Student: The target is an ESAT-6-like protein from Bacillota.

Target sequence: MADGINISLAEVTKTASTIKTLNEGLAAKLDDIKKEMNNLASTWQSDASETIRGRFNALAPRFEEYKNVVNSYSVFLDNTVTNYNAAETAINSNASAFK

Starting binder sequence: DPDLERIYRMARELLEIAAKNADNIAKLRRMLMAMPGGSRELIDIIDAMLDLATAFYRFLVSDMPEVRESPAGRIMERVIEENKRARAEDARRQ

Predicted starting complex, target first:
Amino acid sequence: MADGINISLAEVTKTASTIKTLNEGLAAKLDDIKKEMNNLASTWQSDASETIRGRFNALAPRFEEYKNVVNSYSVFLDNTVTNYNAAETAINSNASAFK
Amino acid sequence: DPDLERIYRMARELLEIAAKNADNIAKLRRMLMAMPGGSRELIDIIDAMLDLATAFYRFLVSDMPEVRESPAGRIMERVIEENKRARAEDARRQ
Repeated sequence: MADGINISLAEVTKTASTIKTLNEGLAAKLDDIKKEMNNLASTWQSDASETIRGRFNALAPRFEEYKNVVNSYSVFLDNTVTNYNAAETAINSNASAFK
Repeated sequence: DPDLERIYRMARELLEIAAKNADNIAKLRRMLMAMPGGSRELIDIIDAMLDLATAFYRFLVSDMPEVRESPAGRIMERVIEENKRARAEDARRQ
């Protein structure tokens, strides 16, 4: 029973941690694109560059929404892992006390 | 235009990360649904993440249609369809 629970938690935790790492990479790339678009706004002289800047600026609210969801995910995952670890620690401590 | 090509390259790199993340979201969702007491809140959060990634992907395809046939685009199309079916199944089970 405990081994099955630990394997399931380990698999969930591993995949959830991979998502967290990829979220950090995504947020960083979004910031890079936003910064690059801002840097180019004062120097771009072509109609094509102004068009793509406008299209990416329309996405800016979505970028902020995504960052908020990423923050919520990180908080909720930390709480979930903490709760599972506390439960596992209590089980192990009780077992040790009764040997 | 080198500046424009740089922005397009950065957008494609972003999509590659988003597609890999979408694969992991789909995997996590399957595990949570298979677990007794799996977290509905976590499932809702990762579905929201996929919805936002989908919005970015669809914007990119609108601007660069060839993206749909890229390896990242194929992953996104598969995961979006899988998620749609999974959410429909959730609704039927409740």

Tutor: All the structures and binding effects we discuss are computed predictions, not measurements.

Student: In the binder, Asn24 on helix 1 touches target Ile19, and Phe59 on helix 2 touches target Arg55 and Leu59. Is Asn24Ala with Phe59Leu an improvement over the starting design?

Tutor: No, it's a predicted step backward. Ala24 still meets target Ile19, but binder Leu59 loses target Arg55. The aromatic ring may matter, though either change could be responsible.

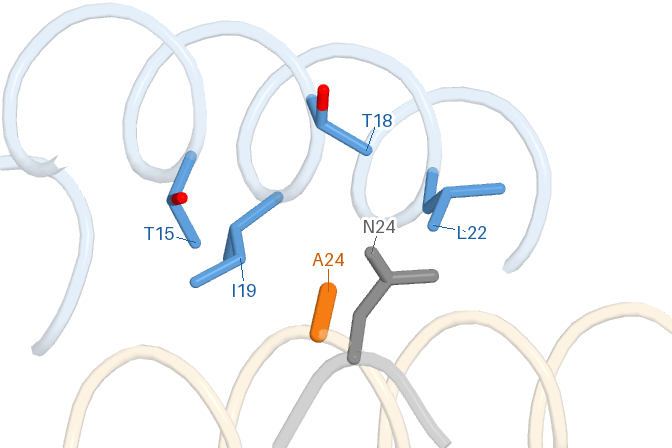
Asn24Ala, with the old side chain gray, the new one orange, and target Thr15, Thr18, Ile19 and Leu22 blue. Here and below, any dashes link polar atoms that lie close in one sampled model; the discussion ignores those that don't recur across predictions.

Student: Binder Ala11, on helix 1, grazes target Ile33 and Phe56. What happens if I introduce Ala11Gln together with Phe59Lys?

Tutor: Predicted binding decreases. Gln11 makes little contact, and target Arg55 loses both its packing with binder position 59 and its salt bridge to binder Asp63. A positive lysine probably suits that arginine's neighborhood poorly.

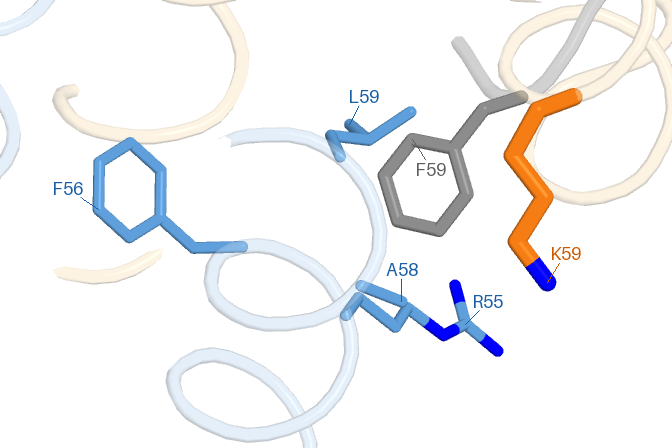
Phe59Lys beside target Arg55, Phe56 and Leu59.

Student: On helix 1, binder Arg6 forms a salt bridge with target Glu36, and Lys20 rests on target Leu22. Is my colleague right that Arg6Glu with Lys20Ser binds more poorly?

Tutor: Yes, the predicted loss is large. Glu6 puts a negative charge near target Glu36, likely turning attraction into repulsion, while the short Ser20 hardly reaches target Leu22.

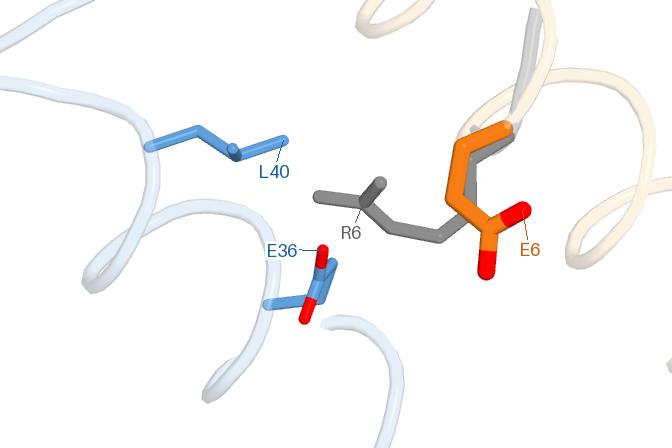
Arg6Glu beside target Glu36 and Leu40.

Student: Binder Ala18, on helix 1, only brushes target Leu26. Does Ala18Ile with Ala11Val improve on the parent, our best design so far?

Tutor: No, it's predicted to be on par. Ile18 reaches target Leu26 and Phe63, but Val11 adds little, and binder Ile7 loses target Phe56. The gains and losses may cancel.

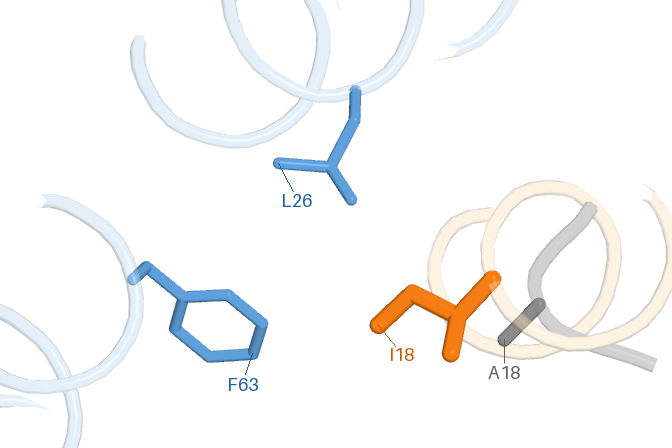
Ala18Ile beside target Leu26 and Phe63.

Student: Binder Glu13, on helix 1, pairs with target Lys29. What happens with Glu13Asn plus Lys20Gln, at the position over target Leu22?

Tutor: Binding is expected to decrease. Asn13 has no steady target contact, and Gln20 only skims Leu22. Losing the salt bridge and the lysine's packing could both contribute.

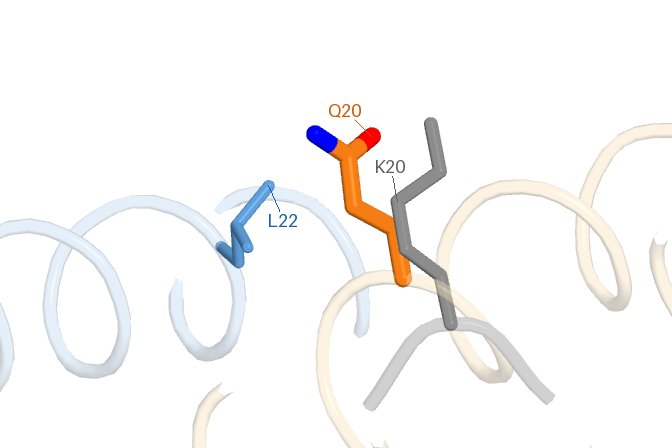
Lys20Gln beside target Leu22.

Student: Binder Leu52, on helix 2, lies against target Glu65, Tyr66 and Val69. My colleague thinks Leu52Phe with Ala11Leu binds more poorly than the parent. Is that true?

Tutor: No, it's predicted to bind more strongly, and it becomes the parent. Leu11 packs against target Ile33, Ile52 and Phe56, while Phe52 settles among target Leu30, Arg62, Phe63 and Tyr66. Both larger side chains plausibly fill hydrophobic space, but their contributions can't be separated here.

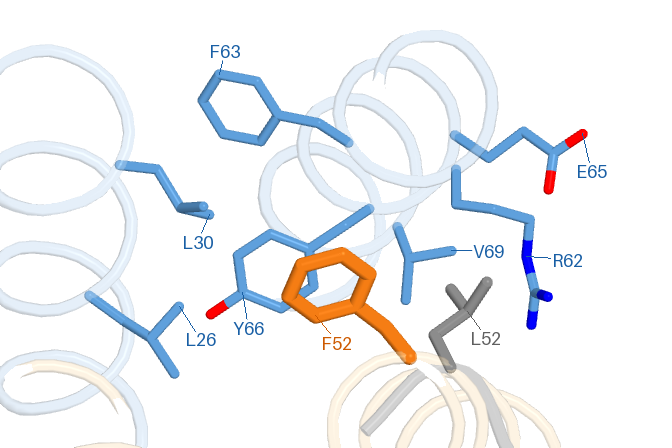
Leu52Phe among target Leu30, Arg62, Phe63, Glu65, Tyr66 and Val69.

Student: On helix 1, binder Ile17 touches target Gly25 and Leu26, and binder Leu28 touches target Val12, Ala16 and Ile19. Is Ile17Leu with Leu28Lys an improvement?

Tutor: No, the prediction is a step backward. Leu17 keeps only target Leu26, and Lys28 merely grazes target Thr15. A charged side chain seems ill suited to the nonpolar patch that leucine covers.

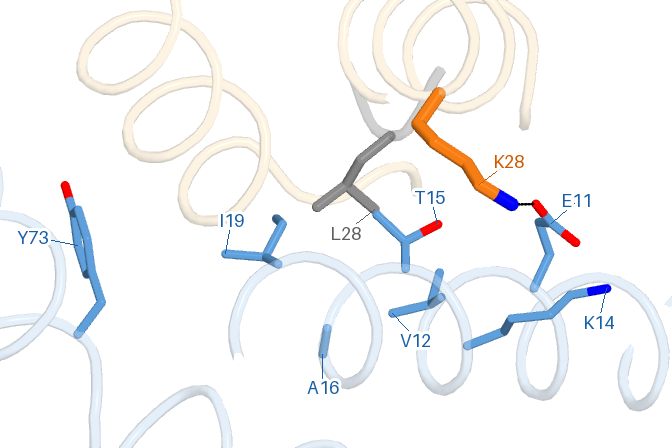
Leu28Lys near target Val12, Thr15, Ala16 and Ile19.

Student: Met35, in the binder's loop, brushes target Leu9 and Val12, while Leu42 on helix 2 meets target Tyr73 and Phe76. What do Met35Leu and Leu42Ile do to binding?

Tutor: Computed binding stays put. Ile42 keeps both aromatic partners and Leu35 remains marginal, so these conservative changes appear to preserve the fit.

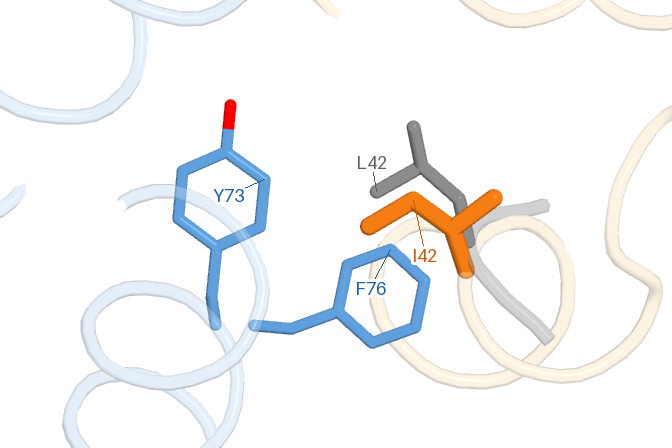
Leu42Ile beside target Tyr73 and Phe76.

Student: Binder Asp3, early in helix 1, touches target Leu40 and Trp44, and Ile46 on helix 2 touches target Tyr73. Is Asp3Glu with Ile46Met weaker, as my colleague suspects?

Tutor: No, predicted binding is comparable. Glu3 keeps the same partners, while Met46 makes no steady contact. That suggests the contact from position 46 is dispensable.

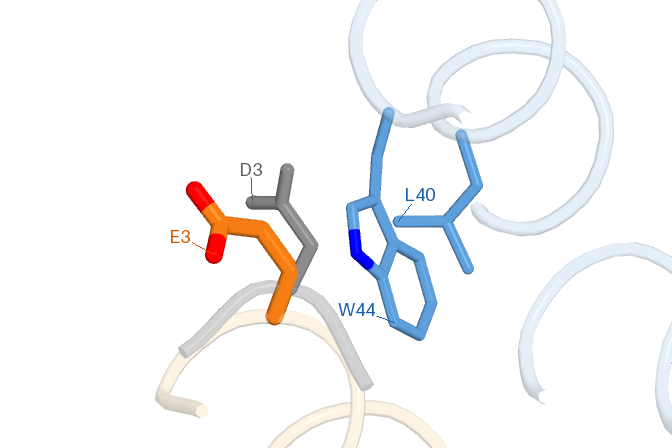
Asp3Glu beside target Leu40 and Trp44.

Student: On helix 1, binder Leu4 meets target Trp44, and Ile25 meets target Ile19. Does Leu4Val with Ile25Trp beat the parent?

Tutor: No, it's modelled as a step backward. Val4 shifts to target Ala48 and Ser49, and binder Trp25 gains no partner beyond Ile19. Target Trp44 also loses binder Ile7, and target Leu30 loses binder Phe52, so the changes may unsettle packing along the interface.

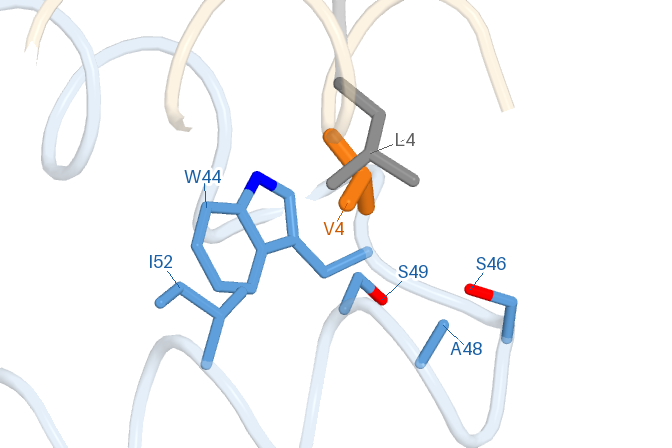
Leu4Val near target Trp44, Ala48 and Ser49.

Student: Binder Met49, on helix 2, lies against target Asn23, Val69 and Tyr73. Suppose I combine Met49Tyr with Arg6Lys, at the bridge to target Glu36. What happens?

Tutor: Predicted binding drops. Lys6 keeps the salt bridge, whereas Tyr49 switches to target Tyr66 and Val70, and contacts elsewhere disappear. The rigid ring perhaps fits less well than flexible methionine, though neither change appears alone.

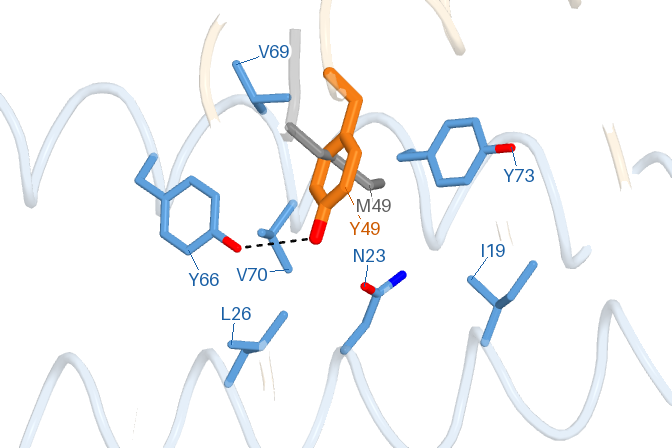
Met49Tyr among target Asn23, Tyr66, Val69, Val70 and Tyr73.

Student: Binder Ser62, on helix 2, hydrogen-bonds to target Arg55. My colleague expects Ser62Glu, combined with Asp3Glu, to bind more poorly. Do you agree?

Tutor: No, computed binding is comparable. Glu62 forms a salt bridge with target Arg55, and binder Glu3 again keeps its partners, but binder Leu11 loses target Ile52 and Phe56. The lost packing may offset whatever the charge pair adds.

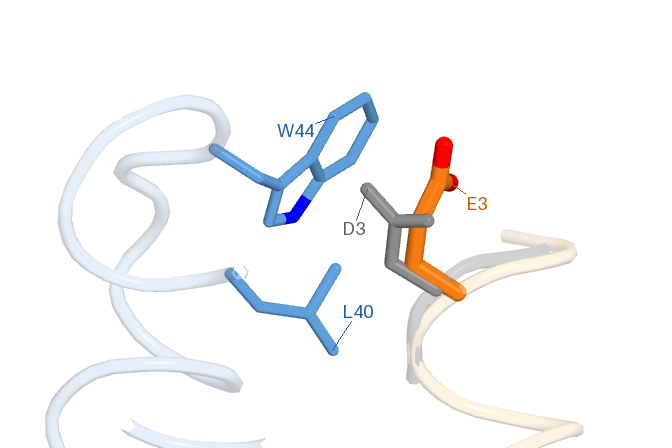
Asp3Glu next to target Leu40 and Trp44.

Student: Binder Phe52 sits by target Leu30, Arg62, Phe63 and Tyr66, and binder Ala18 by target Leu26. Is Ala18Gly with Phe52Gly an improvement over the parent?

Tutor: No, it's a predicted step backward. Both glycines make only glancing contact. Removing the ring probably leaves a cavity, and glycine also tends to destabilize helices.

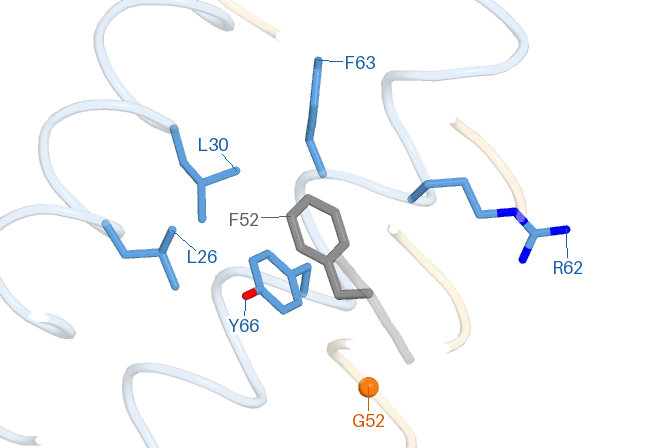
Phe52Gly among target Leu26, Leu30, Arg62, Phe63 and Tyr66.

Student: Binder Asp63, on helix 2, forms a salt bridge with target Arg55. I'm planning Asp63Gln together with Asp3Met, beside target Leu40 and Trp44. What happens to binding?

Tutor: It's expected to stay put. Met3 keeps only target Leu40, and binder Gln63 trades the salt bridge for contact with target Ile52. Neither aspartate's charge appears essential.

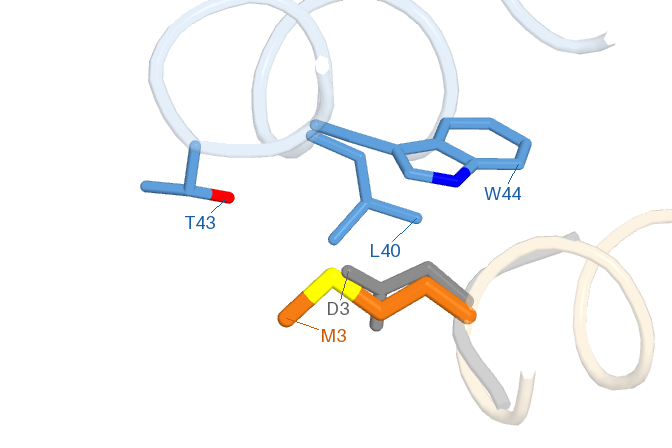
Asp3Met near target Leu40, Thr43 and Trp44.

Student: On helix 1, binder Leu11 meets target Ile33, Ile52 and Phe56, while binder Lys27 rests on target Thr15. Is my colleague right that Leu11Met with Lys27Leu weakens binding?

Tutor: No, the prediction is about level with the parent. Both new side chains keep the old partners. Methionine is nonpolar and close to leucine in size, so it can probably fill the same space.

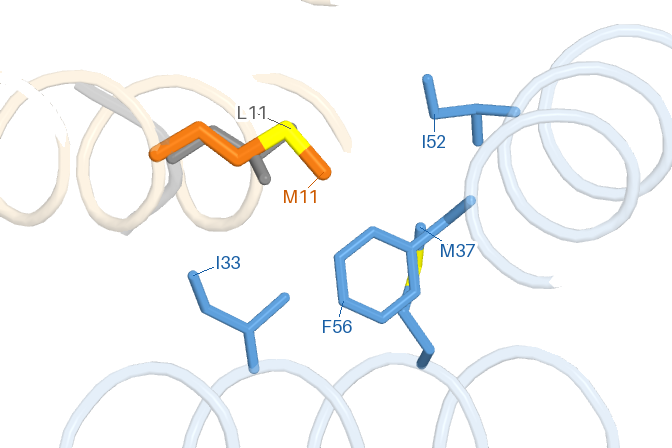
Leu11Met among target Ile33, Met37, Ile52 and Phe56.

Student: Binder Asn21, on helix 1, touches target Leu22 and hydrogen-bonds to target Asn23. Binder Ala55, on helix 2, skims target Leu59 and Arg62. Does Asn21Thr with Ala55Leu improve things?

Tutor: No, it's modelled as on par. Thr21 loses the hydrogen bond and most of its contact, while Leu55 now lies firmly against target Leu59 and Arg62. These effects might balance, or both might be small.

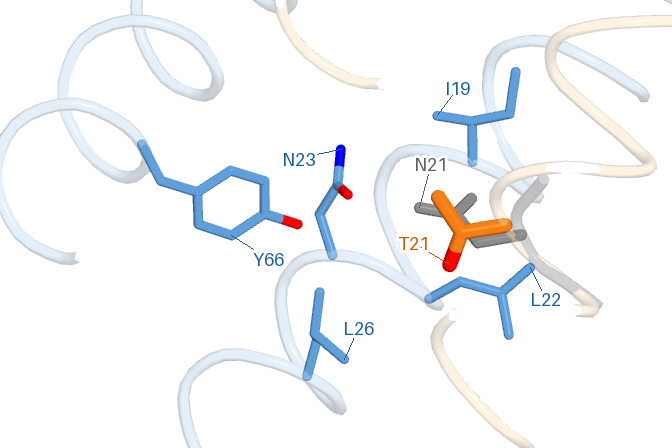
Asn21Thr near target Ile19, Leu22 and Asn23.

Student: Binder Met31, on helix 1, covers target Glu11, Val12 and Thr15. What happens if I pair Met31His with Ala55Leu?

Tutor: Predicted binding holds steady. Leu55 makes the same contacts as before, but His31 loses target Thr15, and binder Ser62 loses its hydrogen bond to target Arg55. Neither design with Leu55 comes out ahead, so its extra packing may be worth little.

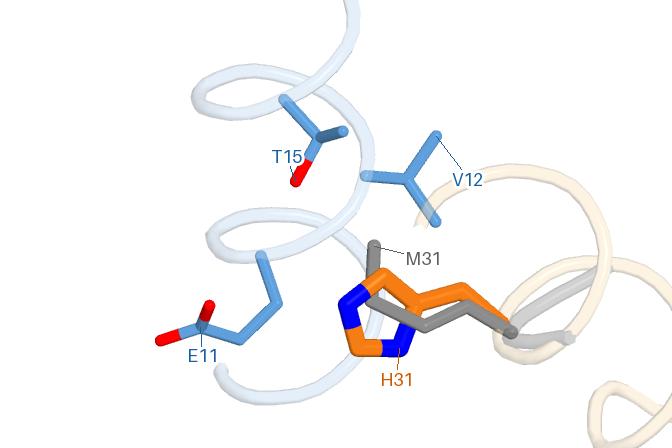
Met31His beside target Glu11, Val12 and Thr15.

Student: Take binder Glu13, paired with target Lys29, and binder Met49, against target Asn23, Val69 and Tyr73. Does Glu13Gln with Met49Gly bind more poorly, as my colleague thinks?

Tutor: Yes, the prediction supports your colleague. Gln13 offers target Lys29 a hydrogen bond in place of the salt bridge, and Gly49 scarcely reaches the target. The missing charge and the missing side chain could each cost something.

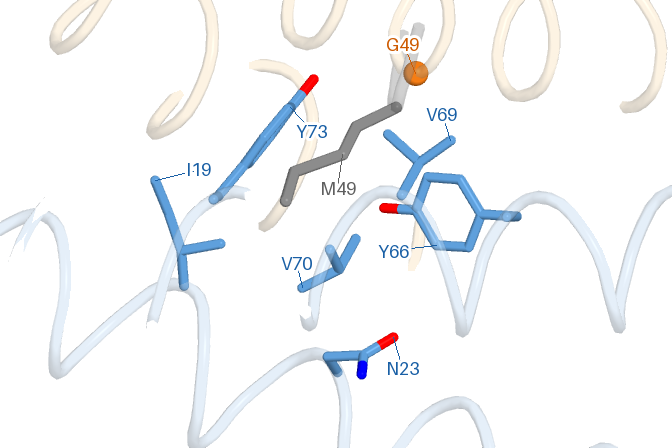
Met49Gly near target Asn23, Tyr66, Val69 and Tyr73.

Student: On helix 2, binder Phe56 only brushes target Leu59, while binder Asp63 pairs with target Arg55. Is Phe56Leu with Asp63Val an improvement over the parent?

Tutor: Yes, it's a predicted improvement, and it becomes the parent. Leu56 reaches target Leu26, and binder Val63 gives up the salt bridge to rest on target Ile52. Binder Phe52 also gains target Leu59, although binder Leu11 loses target Ile52 and Phe56. The nonpolar faces may fit together better overall, but neither change can take the credit alone.

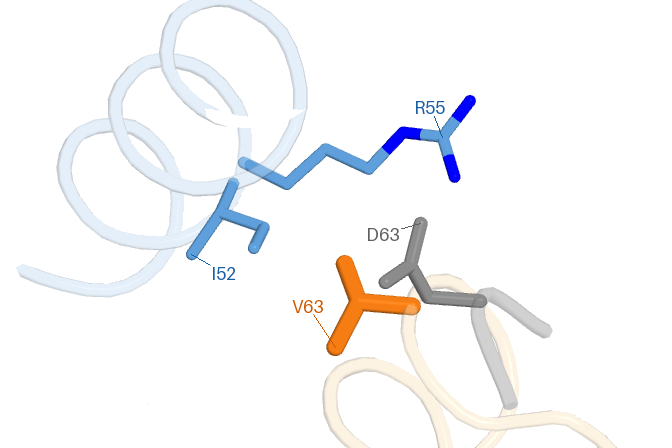
Asp63Val beside target Ile52 and Arg55.

Student: Which design is best overall?

Tutor: That one, carrying Ala11Leu, Leu52Phe, Phe56Leu and Asp63Val. It is predicted to bind far better than the starting design, and its interface is modelled with confidence.

Final binder sequence: DPDLERIYRMLRELLEIAAKNADNIAKLRRMLMAMPGGSRELIDIIDAMLDFATALYRFLVSVMPEVRESPAGRIMERVIEENKRARAEDARRQ

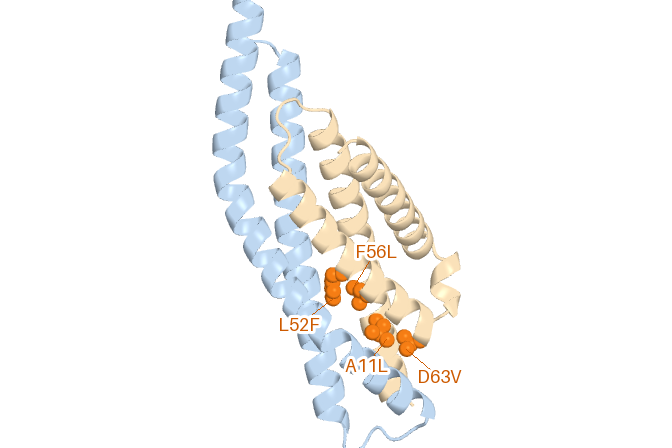
The whole final complex, with the target pale blue, the binder pale orange, and the side chains that differ from the start as orange spheres.

Student: So what does this target want from a binder?

Tutor: The predictions favor a long nonpolar face spread over two helices. On the binder's helix 1, Leu4, Ile7, Met10, Leu11, Leu14, Ile17, Ile25 and Leu28 supply it. On helix 2, Leu42, Ile45 and Met49 gather around target Tyr73, and binder Phe52 and Phe59 contribute aromatic rings. The predicted gains come in pairs: leucine at 11 with phenylalanine at 52, and leucine at 56 with valine at 63.

Alongside that face, they favor a positive side chain at binder position 6 for target Glu36, a negative one at 13 for target Lys29, and lysine at 20 over target Leu22. Binder positions 3, 27, 35, 46 and 62 appear more tolerant.

Since every change comes with a partner, the warnings are inferences. The predictions argue against reversing the charge at binder position 6, putting lysine at 28 or 59, stripping 49 or 52 down to glycine, and placing bulky rings at 25 or 49.